User: The target is a DUF1617 family protein: MKKQLKNSEMVVMVQNLRPLLQLRNKIGYIAARNFRMLSTALTEYEAFKHDLINKYGEPDKDESGNETGTISIKVGSPNFKAFCDELAPFNEMEHEVELMTAKYEDTIGCLSGEEILLLDWMLED

The starting minibinder is: QYVYLFLFNSGNAVLFYDEKDDRLYLVKNASKAKFYKSDDDYYYYRFYDKRYKKERYAKVYKLQ

Modelled complex:
Amino acid sequence: MKKQLKNSEMVVMVQNLRPLLQLRNKIGYIAARNFRMLSTALTEYEAFKHDLINKYGEPDKDESGNETGTISIKVGSPNFKAFCDELAPFNEMEHEVELMTAKYEDTIGCLSGEEILLLDWMLED
Amino acid sequence: QYVYLFLFNSGNAVLFYDEKDDRLYLVKNASKAKFYKSDDDYYYYRFYDKRYKKERYAKVYKLQ
């Protein structure tokens, strides 16, 4: 099934798939495949987000003033606003992604009701 | 205690928000975050933070 998805939507979908990646059944297989397809589609967006954090962020330093290898941005700062403003257009950018669907009957005894609701986008009758 | 943004396909990096200091953090030298539980509102993750040389815990709002 091919879907047009925004980067912001795909981030949520990937987050909801992670708990299923350890399942050793048909649902786990479909979850892993969809996770790979969505993660691949997000590659450039996530790389761009990473680059923006490097651009606008501050190197974290320990008590001795040495850089720790961590970068951060104060929420509400001018740099955080700049980061958000540059990222915002890409949140709405769409990609065509091919996803595998599972049947609702295949989730019986495997997924909780909450998981079914969160993963409805990949389920069909 | 905090909202969590993941960097997918980033290898050894974790992106998270820490509400204690109101900052968005990119940790380049961390293990991949591993899911370990959820409740009604959150997914919970843990990762090894090489900056602090300890395991850390994070959470992400369930969306949709």
């Amino acid at each position: 099934m091919k879907k047009q998805l925004k980067n912001s939507e795909m981030v949520v979908m990937v987050q909801n798939l992670r708990p299923l990646l350890q399942l050793r059944n048909k649902i786990g297989y479909i979850a892993a495949r969809n996770f790979r397809m969505l993660s691949t589609a997000l590659t450039e967006y996530e790389a761009f987000k990473h680059d923006l954090i490097n651009k606008y962020g501050e190197p974290d330093k320990d008590e001795s003033g040495n850089e720790t290898g961590t970068i951060s941005i104060k929420v509400g700062s001018p740099n955080f606003k700049a980061f958000c403003d540059e990222l915002a257009p890409f949140n709405e950018m769409e990609h065509e992604v091919e996803l595998m669907t599972a049947k609702y009957e295949d989730t019986i005894g495997c997924l909780s009701g909450e998981e079914i609701l969160l993963l409805d986008w990949m389920l069909e009758d | 205690q905090y909202v969590y943004l993941f960097l997918f396909n980033s290898g050894n990096a974790v992106l998270f928000y820490d509400e204690k200091d109101d900052r968005l953090y990119l940790v380049k030298n961390a293990s991949k975050a591993k899911f370990y539980k959820s409740d009604d509102d959150y997914y919970y993750y843990r990762f090894y933070d090489k900056r602090y040389k300890k395991e850390r815990y994070a959470k992400v709002y369930k969306l949709q």

Where do they meet?

Expert: The binder's third strand pairs with target strand residues I71 and I73 and neighboring V75. Binder L15, L24 and L26 cover a helical patch around target H50, I53 and F83, while binder aromatics meet target N16, R18 and P19. All structures and binding outcomes here are computed, not measured. Each candidate builds on the working design and replaces it only if predicted to be better.

User: I'm considering ordering D22R. Does it bind better or worse?

Expert: D22, on strand three, rests against target V75 and shares a backbone hydrogen bond with it. Predicted binding is about the same. Arginine loses the packing but keeps the bond, which may be what matters.

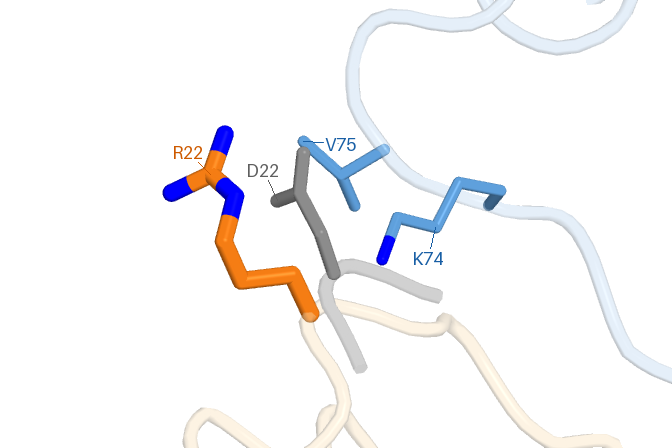
D22R near target K74 and V75, with the old side chain gray, the new one orange and target residues blue. Dashes in these pictures mark polar contacts in a single prediction; the description keeps to bonds found in a majority of the models.

User: A33Q: good idea or bad idea?

Expert: Loop residue A33 only grazes target R18. Neither, really: predicted binding holds steady. Glutamine also just brushes it, apparently gaining nothing from its length.

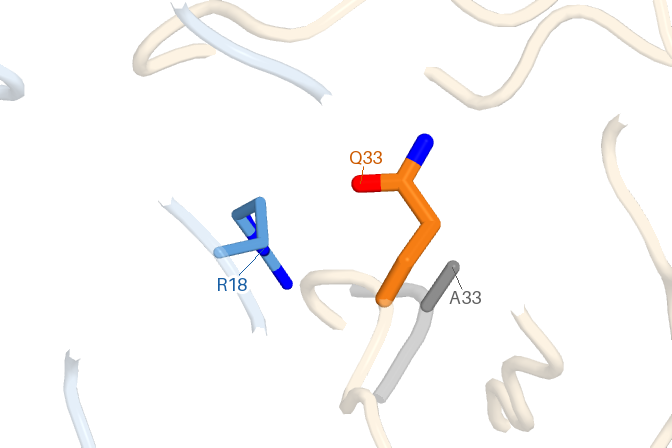
A33Q beside target R18.

User: Would Y43W make the complex more or less stable?

Expert: Y43, on strand five, hydrogen-bonds to target N16 and lies against N16 and P19. The modelled complex is about equally stable. Tryptophan keeps the bond and trades packing on target N16 for L118, plausibly an even exchange.

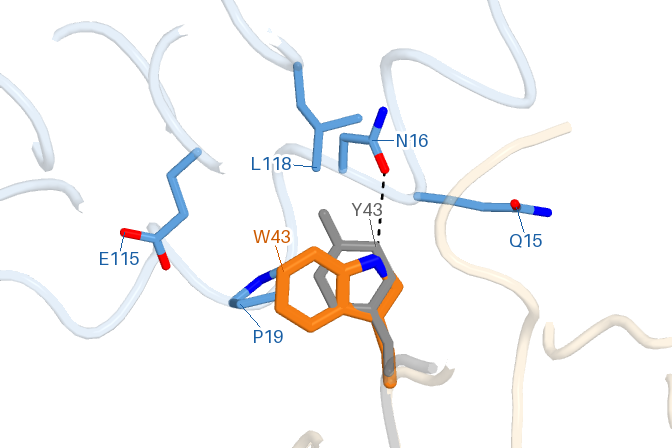
Y43W among target N16, P19 and L118.

User: Does Y4R/L24F bind better or worse?

Expert: Loop residue Y4 skims target Q15, while L24 pairs backbones with target I73 and touches F83. Worse; predicted binding drops. Arginine finds no lasting partner, phenylalanine shifts its packing to target V75 and F80, and binder R23 loses its bond to the target S72 backbone. The larger ring may disturb the paired strand, though either change could be responsible.

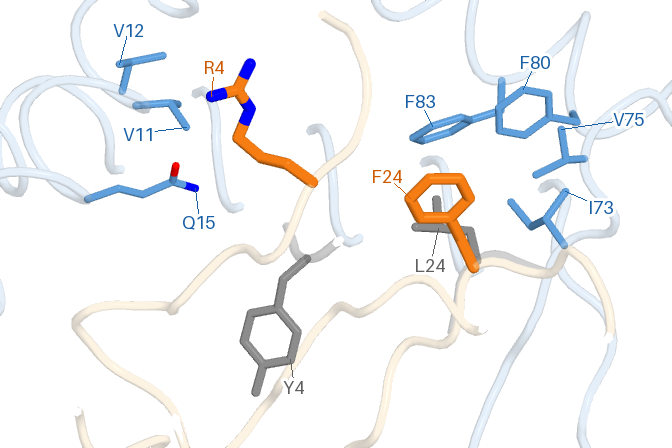
Y4R/L24F with target Q15, I73, V75, F80 and F83.

User: Is L7M a good idea?

Expert: L7, in a loop, lightly brushes target E46 and H50. Binding is expected to hold steady. Methionine settles against target Q15 and R18, but these contacts bring no evident benefit.

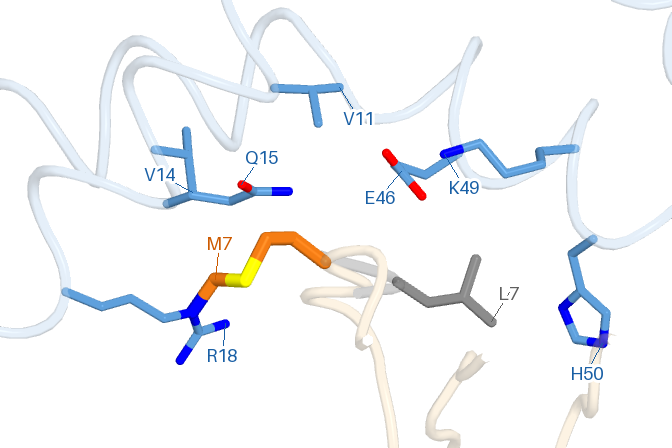
L7M with target Q15, R18, E46 and H50.

User: With Q64F, is the complex more or less stable?

Expert: The binder's terminal Q64 hardly reaches target L118. Predicted stability is about equal. Phenylalanine does lie against that leucine, but a contact from a potentially mobile chain end may be worth little.

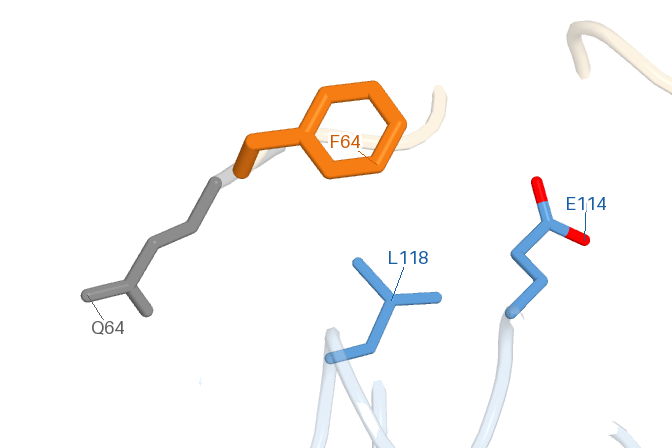
Q64F near target E114 and L118.

User: If I order D22I, should I expect better or worse binding?

Expert: D22 holds target V75 through packing and a backbone bond. Far worse; predicted binding drops sharply. No reliable bound arrangement emerges, so contacts cannot explain it. Since arginine is tolerated, lost negative charge is an unlikely cause; branched, hydrophobic isoleucine may not suit the start of this strand.

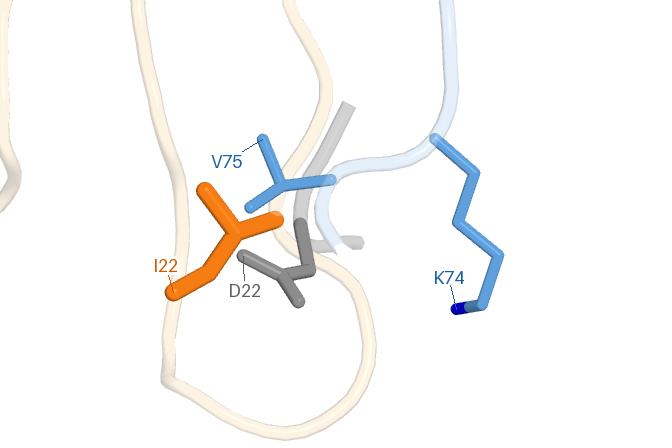
D22I beside target K74 and V75.

User: Y52Q: good or bad for binding?

Expert: Loop residue Y52 has no consistent target partner. Good; predicted affinity rises, and this becomes the working design. Glutamine touches target T68, binder Y4 reaches target F80, and binder F6 meets target V11 and V12, although binder R23 loses its bond to the target S72 backbone. The smaller side chain may let the binder settle onto those hydrophobic surfaces.

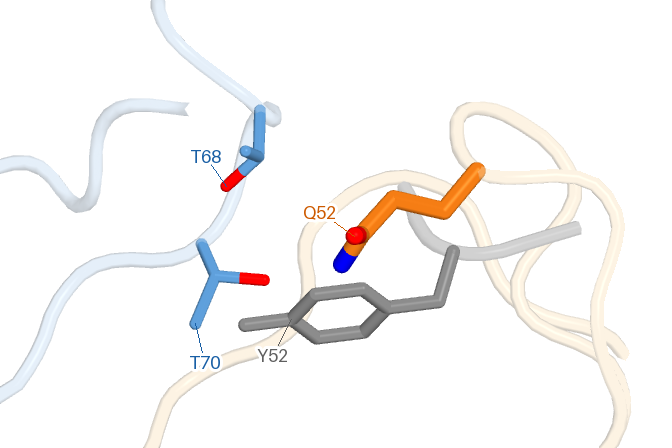
Y52Q near target T68 and T70, with the old binder overlaid on the new pose.

User: Would V3F/Q52Y raise or lower stability?

Expert: Loop residues V3 and Q52 touch target S8 and T68, respectively. The complex is predicted to be less stable. Phenylalanine moves onto target F80, and binder Y4 and F6 lose their recent contacts. Tyrosine still touches target T68, suggesting that overall seating matters more than that contact.

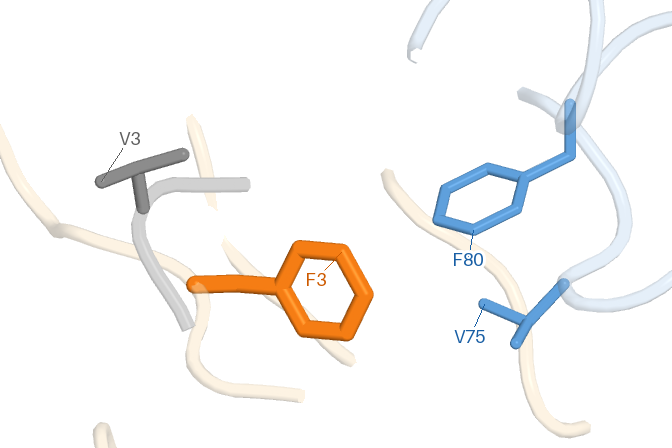
V3F near target V75 and F80, with the old binder overlaid on the new pose.

User: Is K28N/Y45I a better or worse candidate to order?

Expert: K28, on strand three, hydrogen-bonds to target N54 and the G69 backbone and touches I71. Binder Y45, on strand five, lies against target R18. Worse; computed binding falls. Asparagine bonds to target H50 and G69 but gives up N54 and I71, while isoleucine makes no steady contact. Binder Y4, F6 and L24 also lose packing. Shorter reach at either position could be the cause.

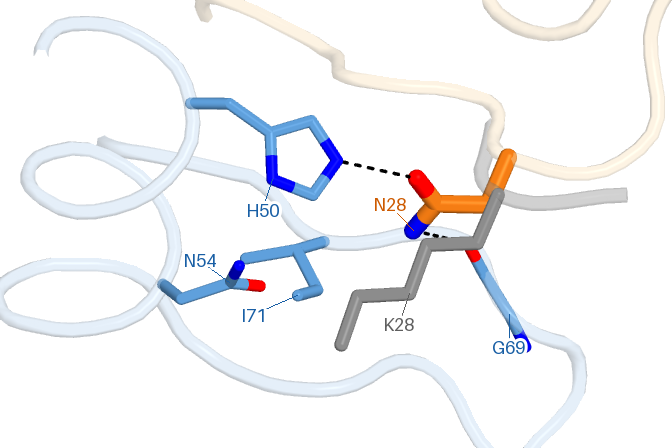
K28N among target H50, N54, G69 and I71.

User: L24N/V60T: good idea or bad?

Expert: L24 nestles against target I53 and F83, while V60, on strand six, grazes target Q15. Bad idea; predicted binding falls steeply. Asparagine keeps only the backbone bond to target I73, threonine hydrogen-bonds to target Q15, and binder Y4 and F6 lose contacts. A polar amide facing a hydrophobic patch is the likelier culprit, though it is not tested alone.

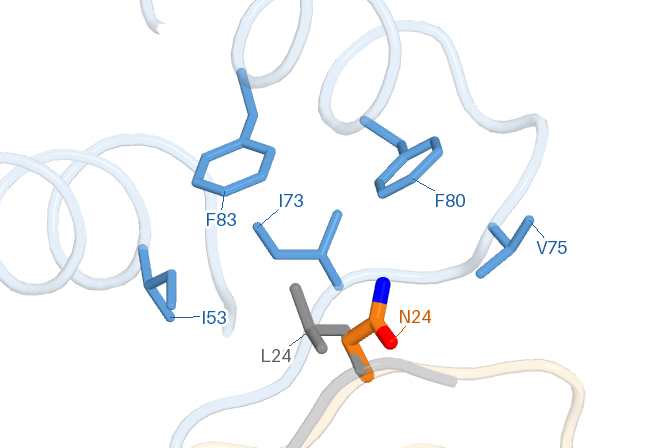
L24N with target I53, I73 and F83.

User: Would the complex be more or less stable with L63M?

Expert: L63, in the binder's tail, touches target V12. Modelled stability is about the same. Methionine, similarly hydrophobic, keeps that contact. Its new backbone bond to target N16 and binder Q64's packing against target L118 seem to add little.

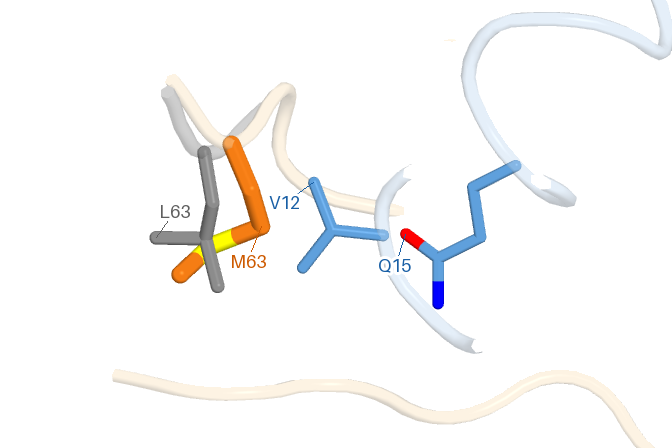
L63M beside target V12 and Q15.

User: Does R51S bind better or worse?

Expert: Loop residue R51 hydrogen-bonds to the target E67 backbone and leans on T68. Neither; predicted binding is similar. Serine loses the bond and scarcely reaches target T68, so these contacts appear dispensable.

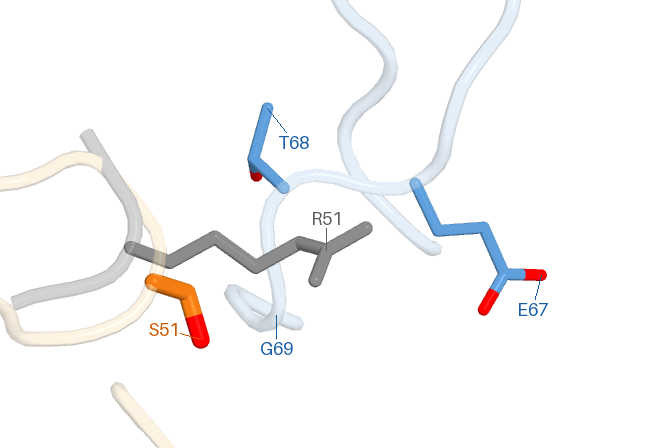
R51S near target E67, T68 and G69.

User: F8S/F35Y: good or bad idea?

Expert: F8, on strand one, rests against target E46, and F35, on strand four, against target P19. Good idea; predicted affinity rises, and both join the working design. Serine hydrogen-bonds to target E46 and H50, with a backbone bond to H50 too, while tyrosine adds packing against target R18. Binder S10 and L15 also reach target H50, and binder V3 meets target N91. A small hydroxyl probably suits this polar spot better than a phenyl ring, but the credit cannot be divided.

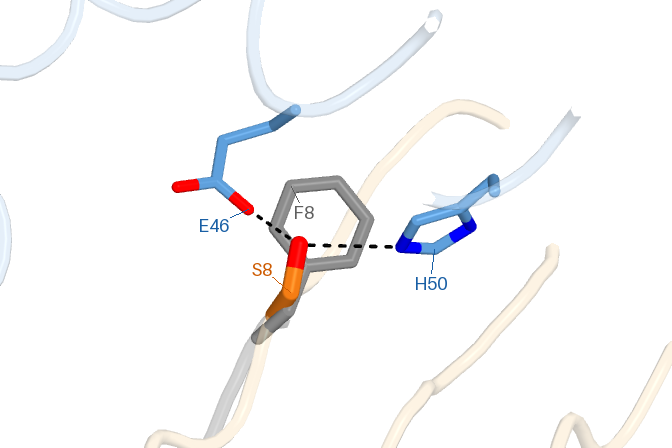
F8S with target E46 and H50.

User: If L15A goes in, is the complex more or less stable?

Expert: L15, on strand two, fits against target K49, H50 and I53. The prediction is far less stable. Alanine only grazes target I53, and binder V3 and Y4 lose their contacts, although binder R23 and Y43 gain some. Leucine's bulk probably fills an important space against this helix.

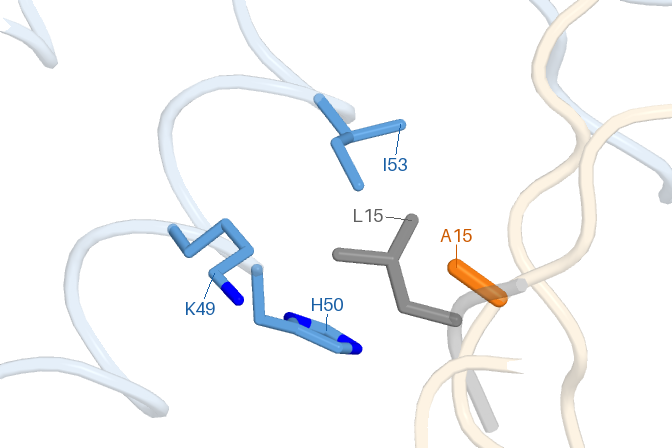
L15A facing target K49, H50 and I53.

User: Would ordering D21E/Y25K get me better or worse binding?

Expert: Loop residue D21 bonds through its backbone to target K74, and Y25, on strand three, touches target S72. Predicted binding is about the same. Glutamate keeps the bond, and lysine lies along target T70 and S72. Binder R23 regains packing on target S72, and binder R56 bonds to target T70. Neither original side chain seems essential.

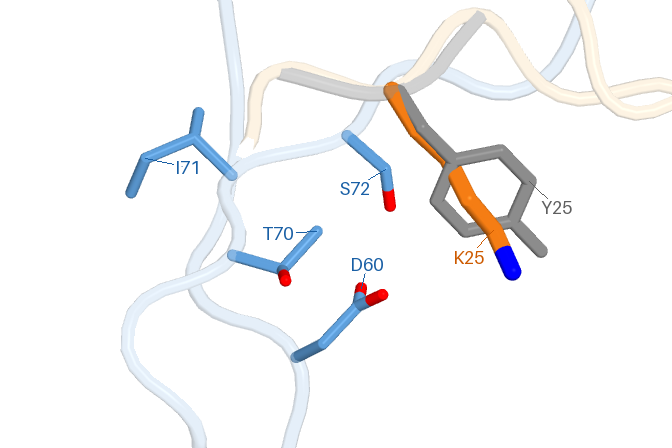
Y25K beside target T70 and S72.

User: Is R51K good or bad for binding?

Expert: R51 now touches target T68 and G69 and bonds to the E67 backbone. Neither; computed binding holds steady. Lysine retains only target T68, which, like the serine result, suggests an undemanding position.

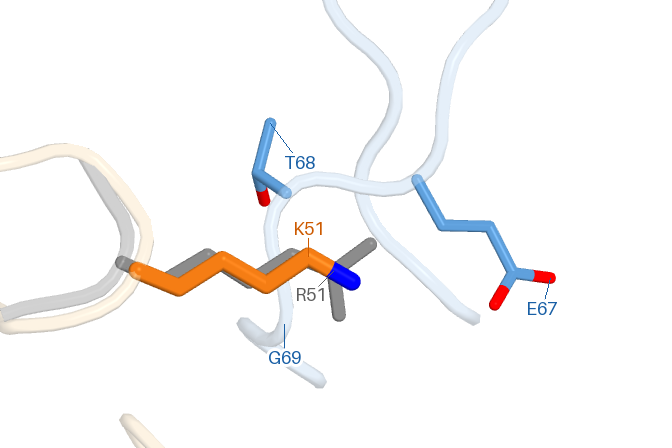
R51K near target E67, T68 and G69.

User: Does Y4L/V60Q make the complex more or less stable?

Expert: Y4 lies against target F80, and V60 against target Q15. It is predicted to be less stable. Leucine has no lasting contact, and glutamine merely skims target Q15 and N16. Binder V3 loses its packing, while binder F6 trades target V11 for R18. Losing the aromatic pairing may loosen the N-terminal loop, though V60Q could contribute.

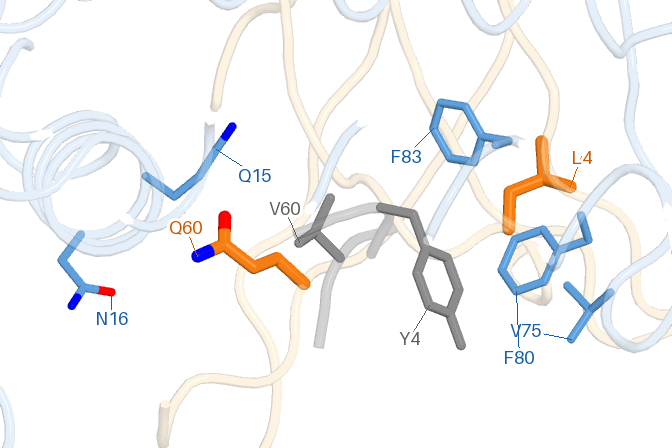
Y4L/V60Q with target Q15, N16 and F80.

User: Does V3Y/Y17T bind better or worse?

Expert: V3 touches target S8 and N91, and Y17, on strand two, covers target V75. Far worse; predicted binding plunges. The new tyrosine only brushes target K49, threonine loses target V75, and binder S8 and S10 let go of target H50. Extra bulk at position 3, lost reach at 17, or both may unseat the binder.

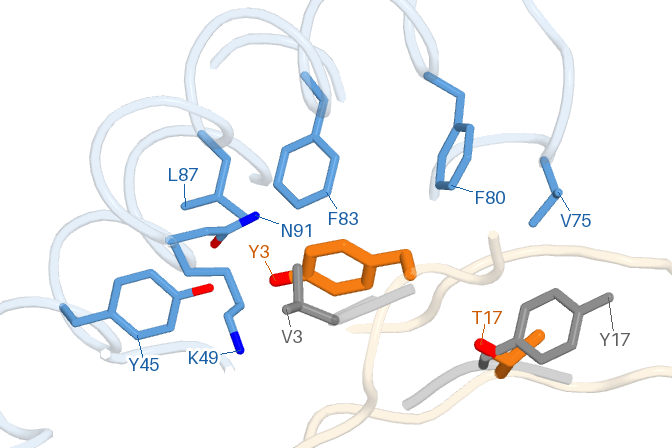
V3Y/Y17T with target K49, V75 and N91.

User: Which design comes out best, and what does this target want?

Expert: The best carries F8S/F35Y/Y52Q and is predicted to bind far better than the start, with a confidently modelled interface: QYVYLFLSNSGNAVLFYDEKDDRLYLVKNASKAKYYKSDDDYYYYRFYDKRQKKERYAKVYKLQ

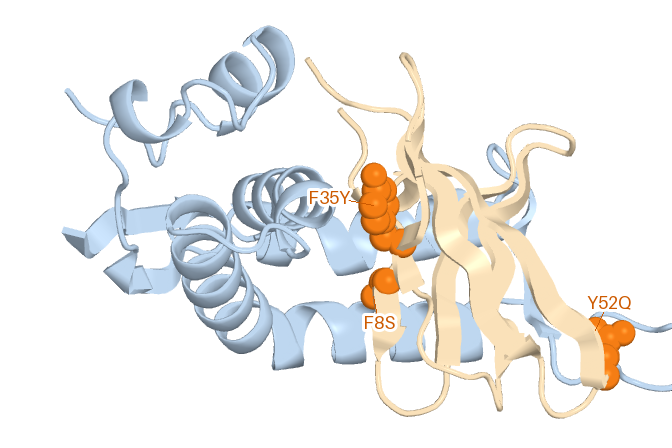
The final complex, with the target pale blue, the binder pale orange and the F8S/F35Y/Y52Q side chains as orange spheres.

The predictions favor a binder strand whose positions 22, 24, 26 and 28 pair backbones with target V75, I73, I71 and G69. Alongside it, hydrophobic L15, L24 and L26 cover the patch around target I53, with the clearest evidence for L15.

Around that core, they favor a small hydrogen-bonding residue at binder position 8, facing target E46 and H50, and glutamine at 52. They also favor compact valines at 3 and 60, a long lysine at 28, and tyrosines at 4, 17, 35 and 45 against target F80, V75, P19 and R18. Apart from Q52, these preferences come from paired changes and are less certain.

Binder positions 7, 21, 25, 33, 43, 51, 63 and 64 tolerate the substitutions tried, without predicted gain. The predictions argue against shrinking L15 or putting isoleucine at 22 and, more tentatively, against polar or aromatic residues at 24 and large rings at 3.